Fitting an antibody to a charged helical surface

A surface rich in charged side chains poses an awkward chemical problem. Water already solvates those groups well, so a binder must repay the cost of covering them, through polar partners, close packing or both. Our site, on an Lrp/AsnC family transcriptional regulator from the TACK group, mixed glutamates and arginines on helices with a short loop containing a proline and an aspartate.

The target sequence was: MNSAYVLLTTNLGTEEEVMEELRSIPDVKEIFAVYGSYDIIAIINSETTQQIKELILTRLRRINNVKSTLTMHVVDKVSAAN

The starting antibody Fv was: VH: QVQLQQSDAELVKPGASVKISCKASGYDLIGHAIHWVKQKPEQGLEWIGYIFMYSSTKKYNEKFKGKATLTADKSSSTAYMQLNSLTSEDSAVYFCKMAAKHYWGQGTTLTVSS VL: DIVMTQSQKFMSTSLGNRVSVTCKASQNVQRFLAWFQQKPGQSPKTLIYSARRRQSGVPDRFTGSGSGTDFTLTINNVQSEDLAEYFCQQSYQHPLTFGGGTKLEIK

Computed backbone of the complex, before any changes:
Amino acid sequence: MNSAYVLLTTNLGTEEEVMEELRSIPDVKEIFAVYGSYDIIAIINSETTQQIKELILTRLRRINNVKSTLTMHVVDKVSAAN
Amino acid sequence: QVQLQQSDAELVKPGASVKISCKASGYDLIGHAIHWVKQKPEQGLEWIGYIFMYSSTKKYNEKFKGKATLTADKSSSTAYMQLNSLTSEDSAVYFCKMAAKHYWGQGTTLTVSS
Amino acid sequence: DIVMTQSQKFMSTSLGNRVSVTCKASQNVQRFLAWFQQKPGQSPKTLIYSARRRQSGVPDRFTGSGSGTDFTLTINNVQSEDLAEYFCQQSYQHPLTFGGGTKLEIK
């Protein structure tokens, strides 16, 4: 299983609309509204990194009110001790 | 509004199987989850499950596991639902629905009759 | 499973009136609640998503309110074309579940 963090910027006041459309995409596991240079972080899981790249290009970037995306592919993940 | 196009009404005998299709004219479904919903007049609406056309990821309502099988044909951008071992309880109108944009199919009436 | 309850199965009103259709979730669904309209012989049509957001092309006289467990669809200035059944549906968790519906009659 491969993962990426996708940072999105949106048109002003449209964050909830974009988050709702992201929620409709099954490979999008988590969605965060954030403060800062970006408005939304989406976590995507798929079988391959190529599938993640294609999903971002063909689906996420075409969401109305998405201005830009920045993709950070996960290289390694470690869980903190419980 | 875009209307999803479903296959025609079916009249079938108990024990048979049926396969219902769902496609959008001029709109690519590949990046979208296609949901299936059952409607009987006195029982309302029941969610059957979805298929994400891109990855073929599926989720079923536990009630419909073994009854329904969701598949997709990416080359024709068509989603399918197969219903197996039909009984009179399966007589209903079945809708497909695109999760995003909330487009609905016109419905496919299934009648299971001896 | 999250049970969605629409306690009024039938409602009757006159043109121009305001009506409110209620929906109660058996547990907190946050704002992940949609309202659908189904006219006789037709497929459902989405009116409201995310509890309060009106779908494109839906008249302003339809409004949604509530969060958590208690939700309301309000139809102001009821028109003859509003003769339909209205369903709520939660999308907070699987399985997605629908309310039993409220049939609106117009005198």
């Amino acid at each position: 299983m491969n993962s990426a963090y996708v940072l999105l910027t949106t048109n002003l006041g449209t964050e909830e609309e974009v988050m709702e459309e992201l929620r409709s995409i099954p490979d999008v596991k988590e969605i965060f509204a954030v403060y800062g240079s970006y408005d939304i972080i989406a976590i995507i899981n798929s079988e391959t990194t190529q599938q993640i790249k294609e999903l971002i290009l063909t689906r996420l970037r075409r969401i109305n009110n998405v201005k830009s995306t920045l993709t950070m592919h996960v290289v390694d993940k470690v869980s903190a001790a419980n | 509004q875009v209307q999803l196009q479903q296959s025609d009404a079916e009249l079938v005998k108990p024990g048979a199987s049926v396969k219902i299709s769902c496609k959008a004219s001029g709109y690519d479904l590949i990046g979208h989850a296609i949901h299936w919903v059952k409607q009987k007049p006195e029982q309302g609406l029941e969610w059957i499950g979805y298929i994400f056309m891109y990855s073929s990821t599926k989720k079923y309502n536990e009630k419909f596991k073994g009854k329904a099988t969701l598949t997709a044909d990416k080359s024709s951008s068509t989603a399918y639902m197969q219903l197996n071992s039909l009984t009179s309880e399966d007589s209903a109108v079945y809708f497909c629905k695109m999760a995003a944009k909330h487009y609905w199919g016109q419905g496919t009436t299934l009648t299971v009759s001896s | 499973d999250i049970v969605m309850t629409q306690s009024q199965k039938f409602m009757s009103t006159s043109l121009g009136n305001r009506v409110s259709v209620t929906c109660k979730a058996s547990q907190n669904v946050q704002r992940f609640l949609a309202w659908f309209q189904q006219k006789p012989g037709q497929s459902p049509k989405t009116l409201i998503y995310s509890a309060r957001r009106r779908q494109s092309g839906v008249p302003d006289r339809f409004t949604g309110s509530g969060s958590g467990t208690d939700f309301t669809l309000t139809i102001n200035n009821v028109q003859s074309e509003d003769l339909a059944e209205y369903f709520c549906q939660q999308s907070y968790q699987h399985p997605l579940t629908f309310g039993g519906g409220t049939k609106l009659e117009i005198k």

All structures and binding effects here were computed with a model, and none was measured. Residues are numbered sequentially along each chain, not by an antibody scheme.

At the outset, heavy-chain Ala33, Tyr50 and Phe52 gathered around the target's Pro26. Heavy-chain Gly31 and His32 held target Arg59, while heavy-chain Tyr54 reached target Gln51 and Glu54. The light chain faced the target helix bearing Glu16, Glu20 and Arg23. A script chose the substitutions, and each design was built on and compared with the current lead, initially this starting antibody.

We began with heavy-chain p.Phe52Ala/p.Ser55Lys, and predicted affinity decreased sharply. The phenylalanine in CDR-H2 had lain across target Ile25, Pro26 and Asp27, whereas the serine had only grazed Asp27. The variant had no reliable pose from which to read new contacts. Removing a ring from the proline was a plausible cause, although the lysine could have contributed.

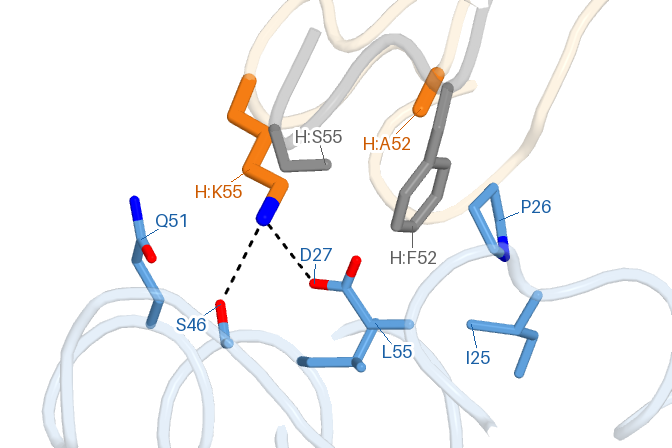
Heavy-chain p.Phe52Ala/p.Ser55Lys is shown near target Ile25, Pro26 and Asp27, with old side chains gray, new ones orange and target residues blue. Only one of the repeated predictions is pictured each time, with dashes for its possible hydrogen bonds; the description keeps to bonds found in a majority of the models.

Heavy-chain p.Phe52Leu/light-chain p.Tyr92Lys was predicted to be severely damaging. Again the model could not place the antibody with confidence. Leucine kept the hydrophobic character but lacked the flat face that suits a proline ring. The lysine, meanwhile, put positive charge where the CDR-L3 tyrosine had brushed target Arg23, so either substitution might have been responsible.

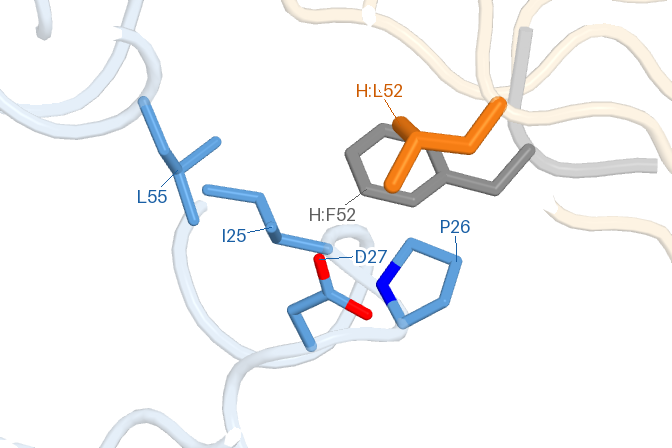
Heavy-chain p.Phe52Leu is shown with target Ile25, Pro26, Asp27 and Leu55.

With heavy-chain p.Thr57Lys/light-chain p.Phe32Tyr, the antibody was far less likely to bind, by the model. The threonine had been at the margin of target Asp27, and the CDR-L1 phenylalanine had rested against target Arg23. No dependable complex emerged. An added hydroxyl might have fitted poorly there, or the long lysine might have disturbed CDR-H2; the pair could not tell us which.

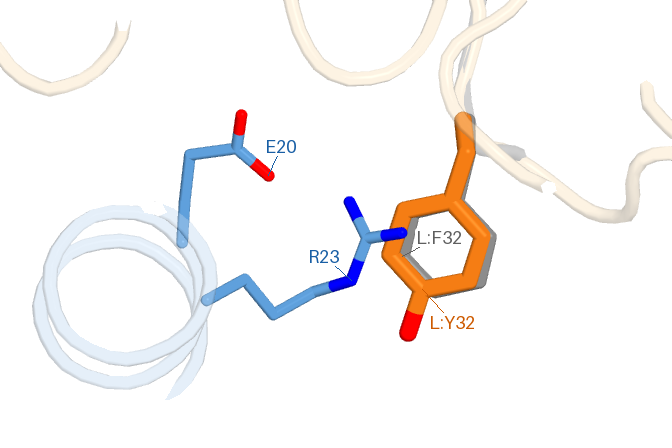
Light-chain p.Phe32Tyr is overlaid on the earlier design's pose, beside target Glu20 and Arg23.

Heavy-chain p.Tyr54Lys/light-chain p.Ser50Asp underperformed badly in silico. The tyrosine had packed against target Gln51 and hydrogen-bonded to its backbone and to target Glu54. The serine, in CDR-L2, had hydrogen-bonded to target Glu20. Without a trustworthy new pose, we could only infer that losing the ring, setting one carboxylate beside another, or both had been costly.

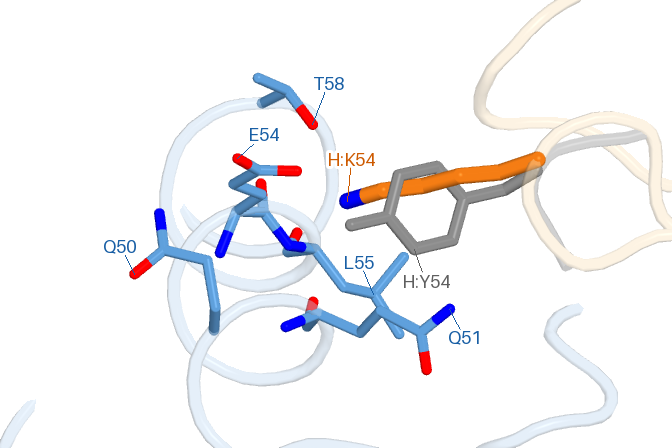
Heavy-chain p.Tyr54Lys is overlaid on the earlier design's pose, near target Gln51, Glu54 and Leu55.

Next came heavy-chain p.His32Glu/p.Ser55Arg, which was predicted to be tolerated, with no clear gain. In CDR-H1, glutamate kept the packing against target Arg59 and replaced the histidine's hydrogen bond with a salt bridge. The arginine, reaching farther than serine, bridged to target Asp27 and Glu47. However, heavy-chain Phe52 lost touch with target Ile25. That loss, or the cost of desolvating the charges, may have offset the new pairing, and we kept the current lead.

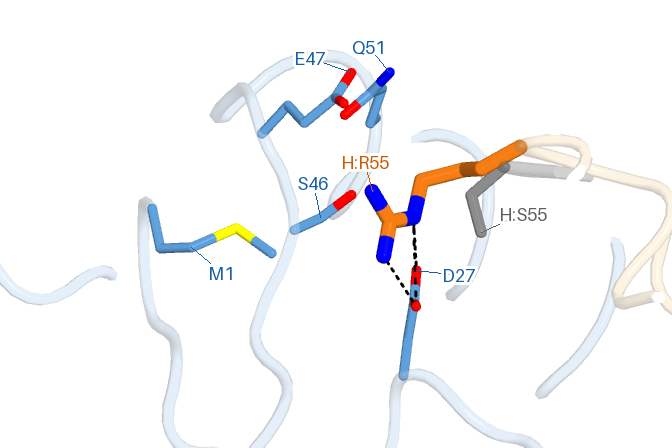
Heavy-chain p.Ser55Arg is shown with target residues including Asp27 and Glu47.

Heavy-chain p.His32Met, made alone, was predicted to be harmful. Methionine still lay against target Arg59 but gave up the hydrogen bond, and across the interface light-chain Arg53 stopped packing on target Glu16. A flexible, nonpolar side chain was perhaps a poorer partner for the arginine than a polar or aromatic one.

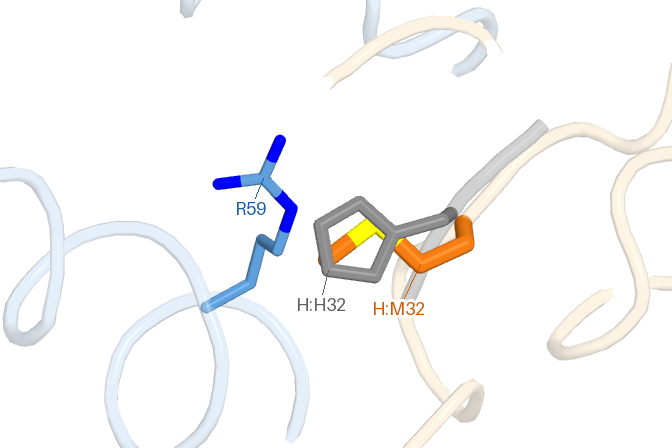
Heavy-chain p.His32Met is shown beside target Arg59.

Predicted affinity was essentially unchanged by heavy-chain p.His32Tyr/p.Ala100Tyr. The first tyrosine packed on target Arg59 without the histidine's hydrogen bond. The second, in CDR-H3, extended the alanine's contact with target Glu21 to Glu20. Elsewhere, heavy-chain Ser55 gained a hydrogen bond to target Asp27, while heavy-chain Tyr54 picked up target Leu55 and lost its hydrogen bond to target Glu54. Gains and losses apparently balanced, and the starting antibody remained the current lead.

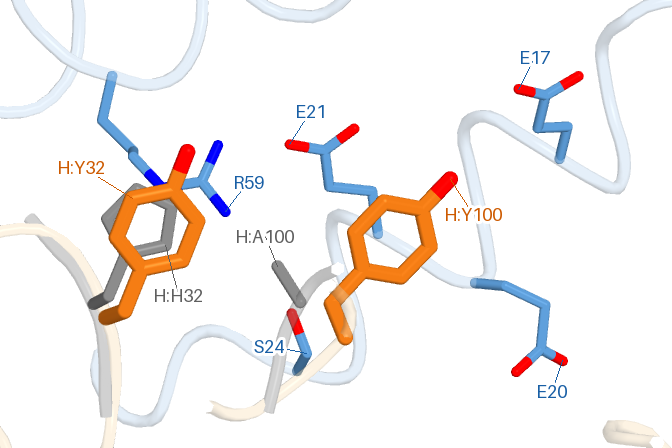
Heavy-chain p.His32Tyr/p.Ala100Tyr is shown with target residues including Glu20, Glu21 and Arg59.

Light-chain p.Phe32Glu produced a large decrease in predicted affinity. One might have expected glutamate to pair with target Arg23, on which the phenylalanine had packed, but no convincing pose was found. This single substitution suggested that the ring's fit mattered more than an opposite charge. The nearby target Glu20 may also have repelled the new carboxylate.

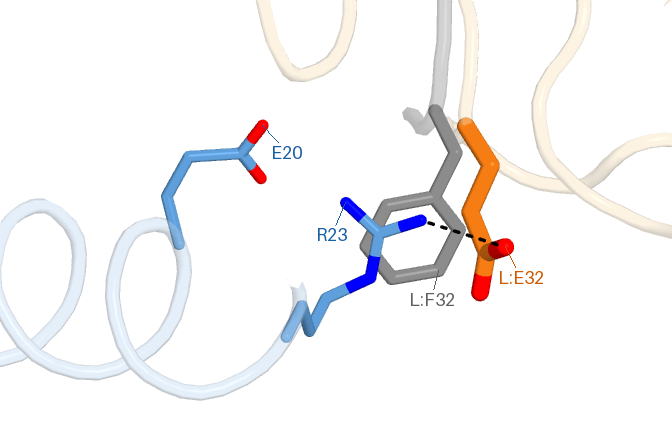
Light-chain p.Phe32Glu is shown near target Glu20 and Arg23.

Light-chain p.Arg53Trp/p.Ser91Tyr outperformed the current lead in silico. In CDR-L2, tryptophan surrendered the arginine's salt bridge with target Glu16 and spread across Glu16, Glu17 and Glu20. In CDR-L3, tyrosine kept the serine's backbone hydrogen bond to target Arg23, and both packed against and hydrogen-bonded to Glu20. Light-chain Ser50 lost its own bond to that glutamate, and heavy-chain Ala100 left target Glu21. Heavy-chain Ser55 and Thr57 now hydrogen-bonded to target Asp27, and heavy-chain Tyr54 reached target Leu55.

Glutamate has methylene groups beneath its charge, and broad rings can cover them while leaving the carboxylate to water or a hydrogen-bond donor. That may explain the gain, though neither substitution could be credited alone. Both were carried forward in the new current lead.

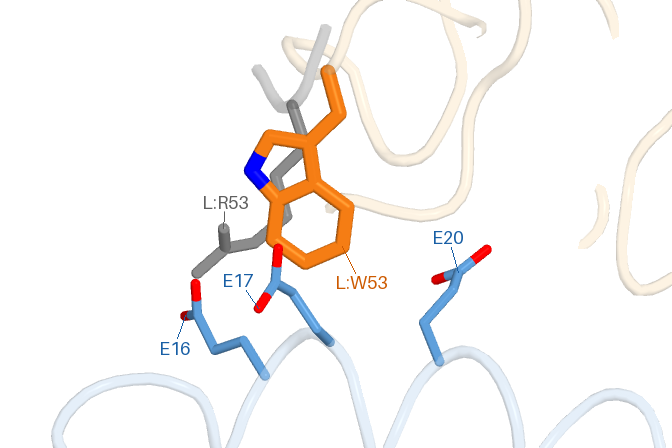
Light-chain p.Arg53Trp is shown with target Glu16, Glu17 and Glu20.

On that background, light-chain p.Phe32Trp was predicted to be damaging. The larger ring kept the contact with target Arg23 and added Glu20, to which heavy-chain His102 also formed a hydrogen bond. But light-chain Trp53 no longer packed on Glu20, and heavy-chain Thr57 released target Asp27. The extra bulk seemed to compete with an existing fit.

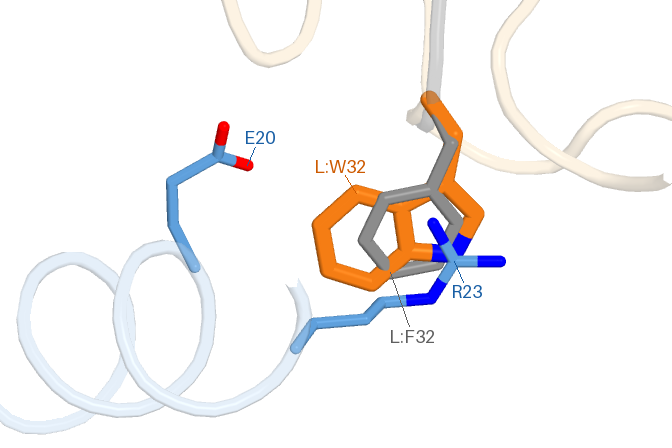
Light-chain p.Phe32Trp is shown beside target Glu20 and Arg23.

The model judged light-chain p.Arg31Thr/p.Phe32Leu much less likely to bind. The arginine had made only glancing contact with target Glu16, Met19 and Glu20, and the phenylalanine had covered target Arg23. The variant's placement was too uncertain to interpret. Leucine may have matched the arginine poorly, consistent with the other replacements of this ring, but removing a positive charge near the glutamates could also have hurt.

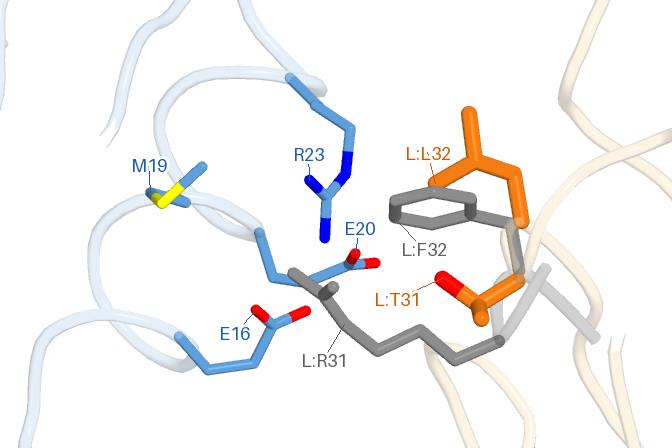
Light-chain p.Arg31Thr/p.Phe32Leu is shown with target Glu16, Met19, Glu20 and Arg23.

Heavy-chain p.Ala33Leu was predicted to be very harmful. The alanine's methyl group had sat against target Pro26, and with leucine the model found no credible binding arrangement. Because heavy-chain Tyr50 and Phe52 also enclosed that proline, the likeliest reading was that a branched side chain had no room.

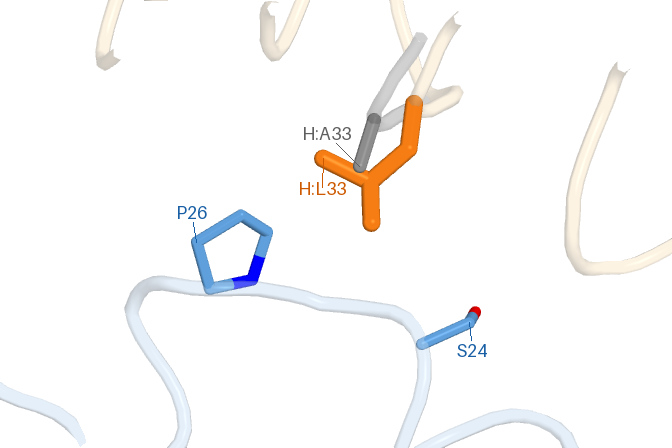
Heavy-chain p.Ala33Leu is shown near target Ser24 and Pro26.

Predicted affinity increased with heavy-chain p.Gly31His. Glycine had offered only a backbone hydrogen bond to target Arg59. Histidine preserved it, packed against target Thr58 and Arg59, and hydrogen-bonded to Thr58. This CDR-H1 position apparently had unused space that a polar ring could fill, and the design became the current lead.

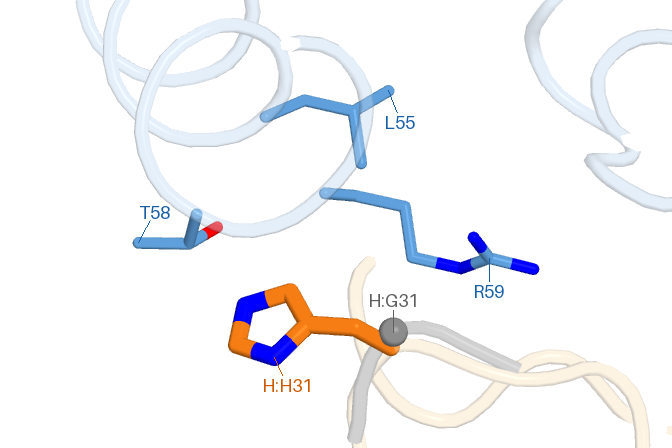
Heavy-chain p.Gly31His is shown with target Leu55, Thr58 and Arg59.

Heavy-chain p.His31Tyr/p.Tyr54Phe was predicted to be advantageous. The new tyrosine retained the packing on target Thr58 and Arg59 and the backbone bond to Arg59. It also reached target Glu54, packing on it and exchanging the Thr58 hydrogen bond for one to that glutamate. The phenylalanine lost the old tyrosine's hydrogen bonds to the backbone of target Gln51 and Leu55, yet still covered Gln51, Glu54 and Leu55. Its hydroxyl thus appeared dispensable in this combination. We could not divide the credit, and both substitutions entered the current lead.

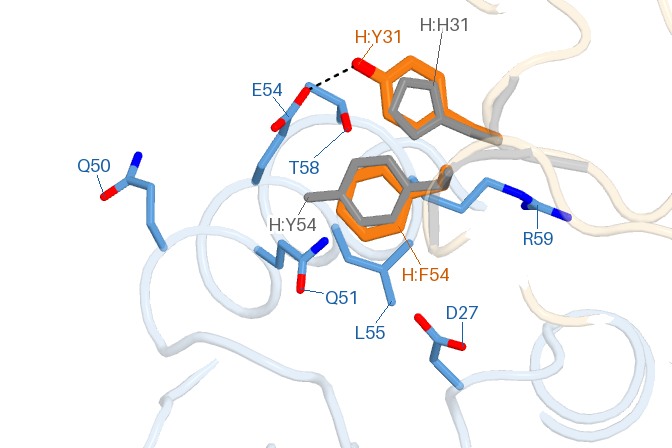
Heavy-chain p.His31Tyr/p.Tyr54Phe is shown with target residues including Gln51, Glu54, Leu55, Thr58 and Arg59.

Light-chain p.Gln93Asn/p.His94Gln was predicted to be harmless but brought no evident benefit. Neither CDR-L3 position touched the target consistently before or after, which probably explained the indifference. The pair was not retained.

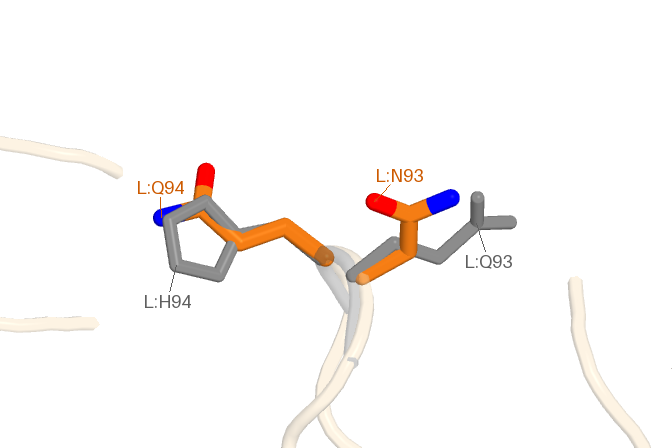
Light-chain p.Gln93Asn/p.His94Gln is shown, with no target residue close enough to be drawn.

Heavy-chain p.His32Tyr/light-chain p.Pro95Ile performed about as well as the current lead in silico. Tyrosine again kept the packing on target Arg59 without the hydrogen bond, and isoleucine, like the proline, made no stable contact. Heavy-chain Lys101 gained a salt bridge with target Glu21, and light-chain His94 met target Ser24 and Pro26. In exchange, heavy-chain Thr57 lost its bond to target Asp27, and light-chain Tyr91 its backbone bond to target Arg23. This looked like an even trade, and the current lead stood.

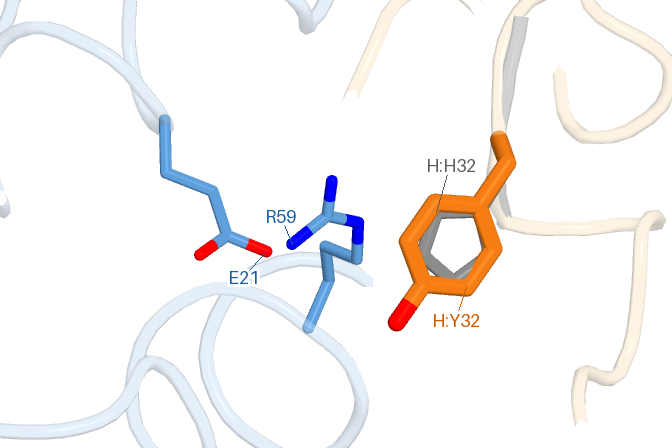
Heavy-chain p.His32Tyr is shown with target Glu21 and Arg59.

The best design overall therefore carried heavy-chain p.Gly31Tyr/p.Tyr54Phe and light-chain p.Arg53Trp/p.Ser91Tyr. Its predicted affinity was far above that of the starting antibody, and its interface was modelled with confidence. That interface also included a salt bridge from light-chain Arg52 to target Glu16 and a backbone hydrogen bond from light-chain Tyr92 to target Arg23.

Its sequence was: VH: QVQLQQSDAELVKPGASVKISCKASGYDLIYHAIHWVKQKPEQGLEWIGYIFMFSSTKKYNEKFKGKATLTADKSSSTAYMQLNSLTSEDSAVYFCKMAAKHYWGQGTTLTVSS VL: DIVMTQSQKFMSTSLGNRVSVTCKASQNVQRFLAWFQQKPGQSPKTLIYSARWRQSGVPDRFTGSGSGTDFTLTINNVQSEDLAEYFCQQYYQHPLTFGGGTKLEIK

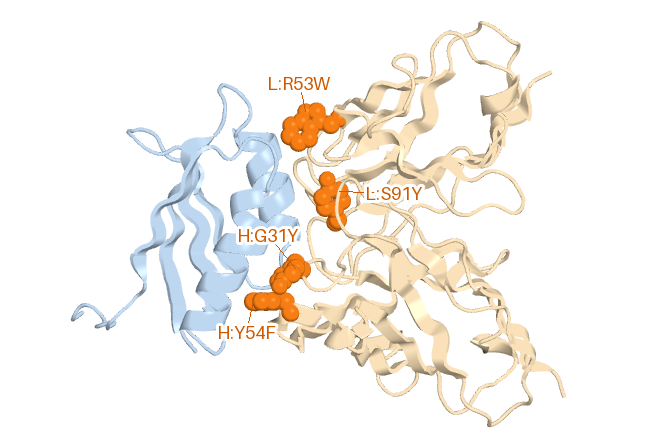
The whole final complex is shown with the target pale blue, the binder pale orange and side chains that differ from the start as orange spheres.

What did this target want from a binder? The predictions favored aromatic rings laid along its charged helices, with hydrogen bonds at their edges. On the light chain, that meant Trp53 and Tyr91 together around target Glu20, and Phe32 against target Arg23. On the heavy chain, it meant Tyr31 and Phe54 over the stretch from target Gln51 to Arg59. Around target Pro26, the preferred arrangement kept heavy-chain Ala33 small beside the rings of Tyr50 and Phe52, with heavy-chain Ser55 and Thr57 supplying hydroxyls to target Asp27. Heavy-chain position 32 suited histidine and accepted glutamate or tyrosine in paired designs, but fared worse with methionine.

The predictions argued against added bulk at heavy-chain Ala33 and against every tested replacement of light-chain Phe32, whether larger, charged or, in paired designs, more polar or aliphatic. They also cautioned, from paired designs only, against removing the rings at heavy-chain positions 52 and 54. Simply adding opposite charges brought no predicted gain; the model favored filling available space with rings while preserving the close fits already there.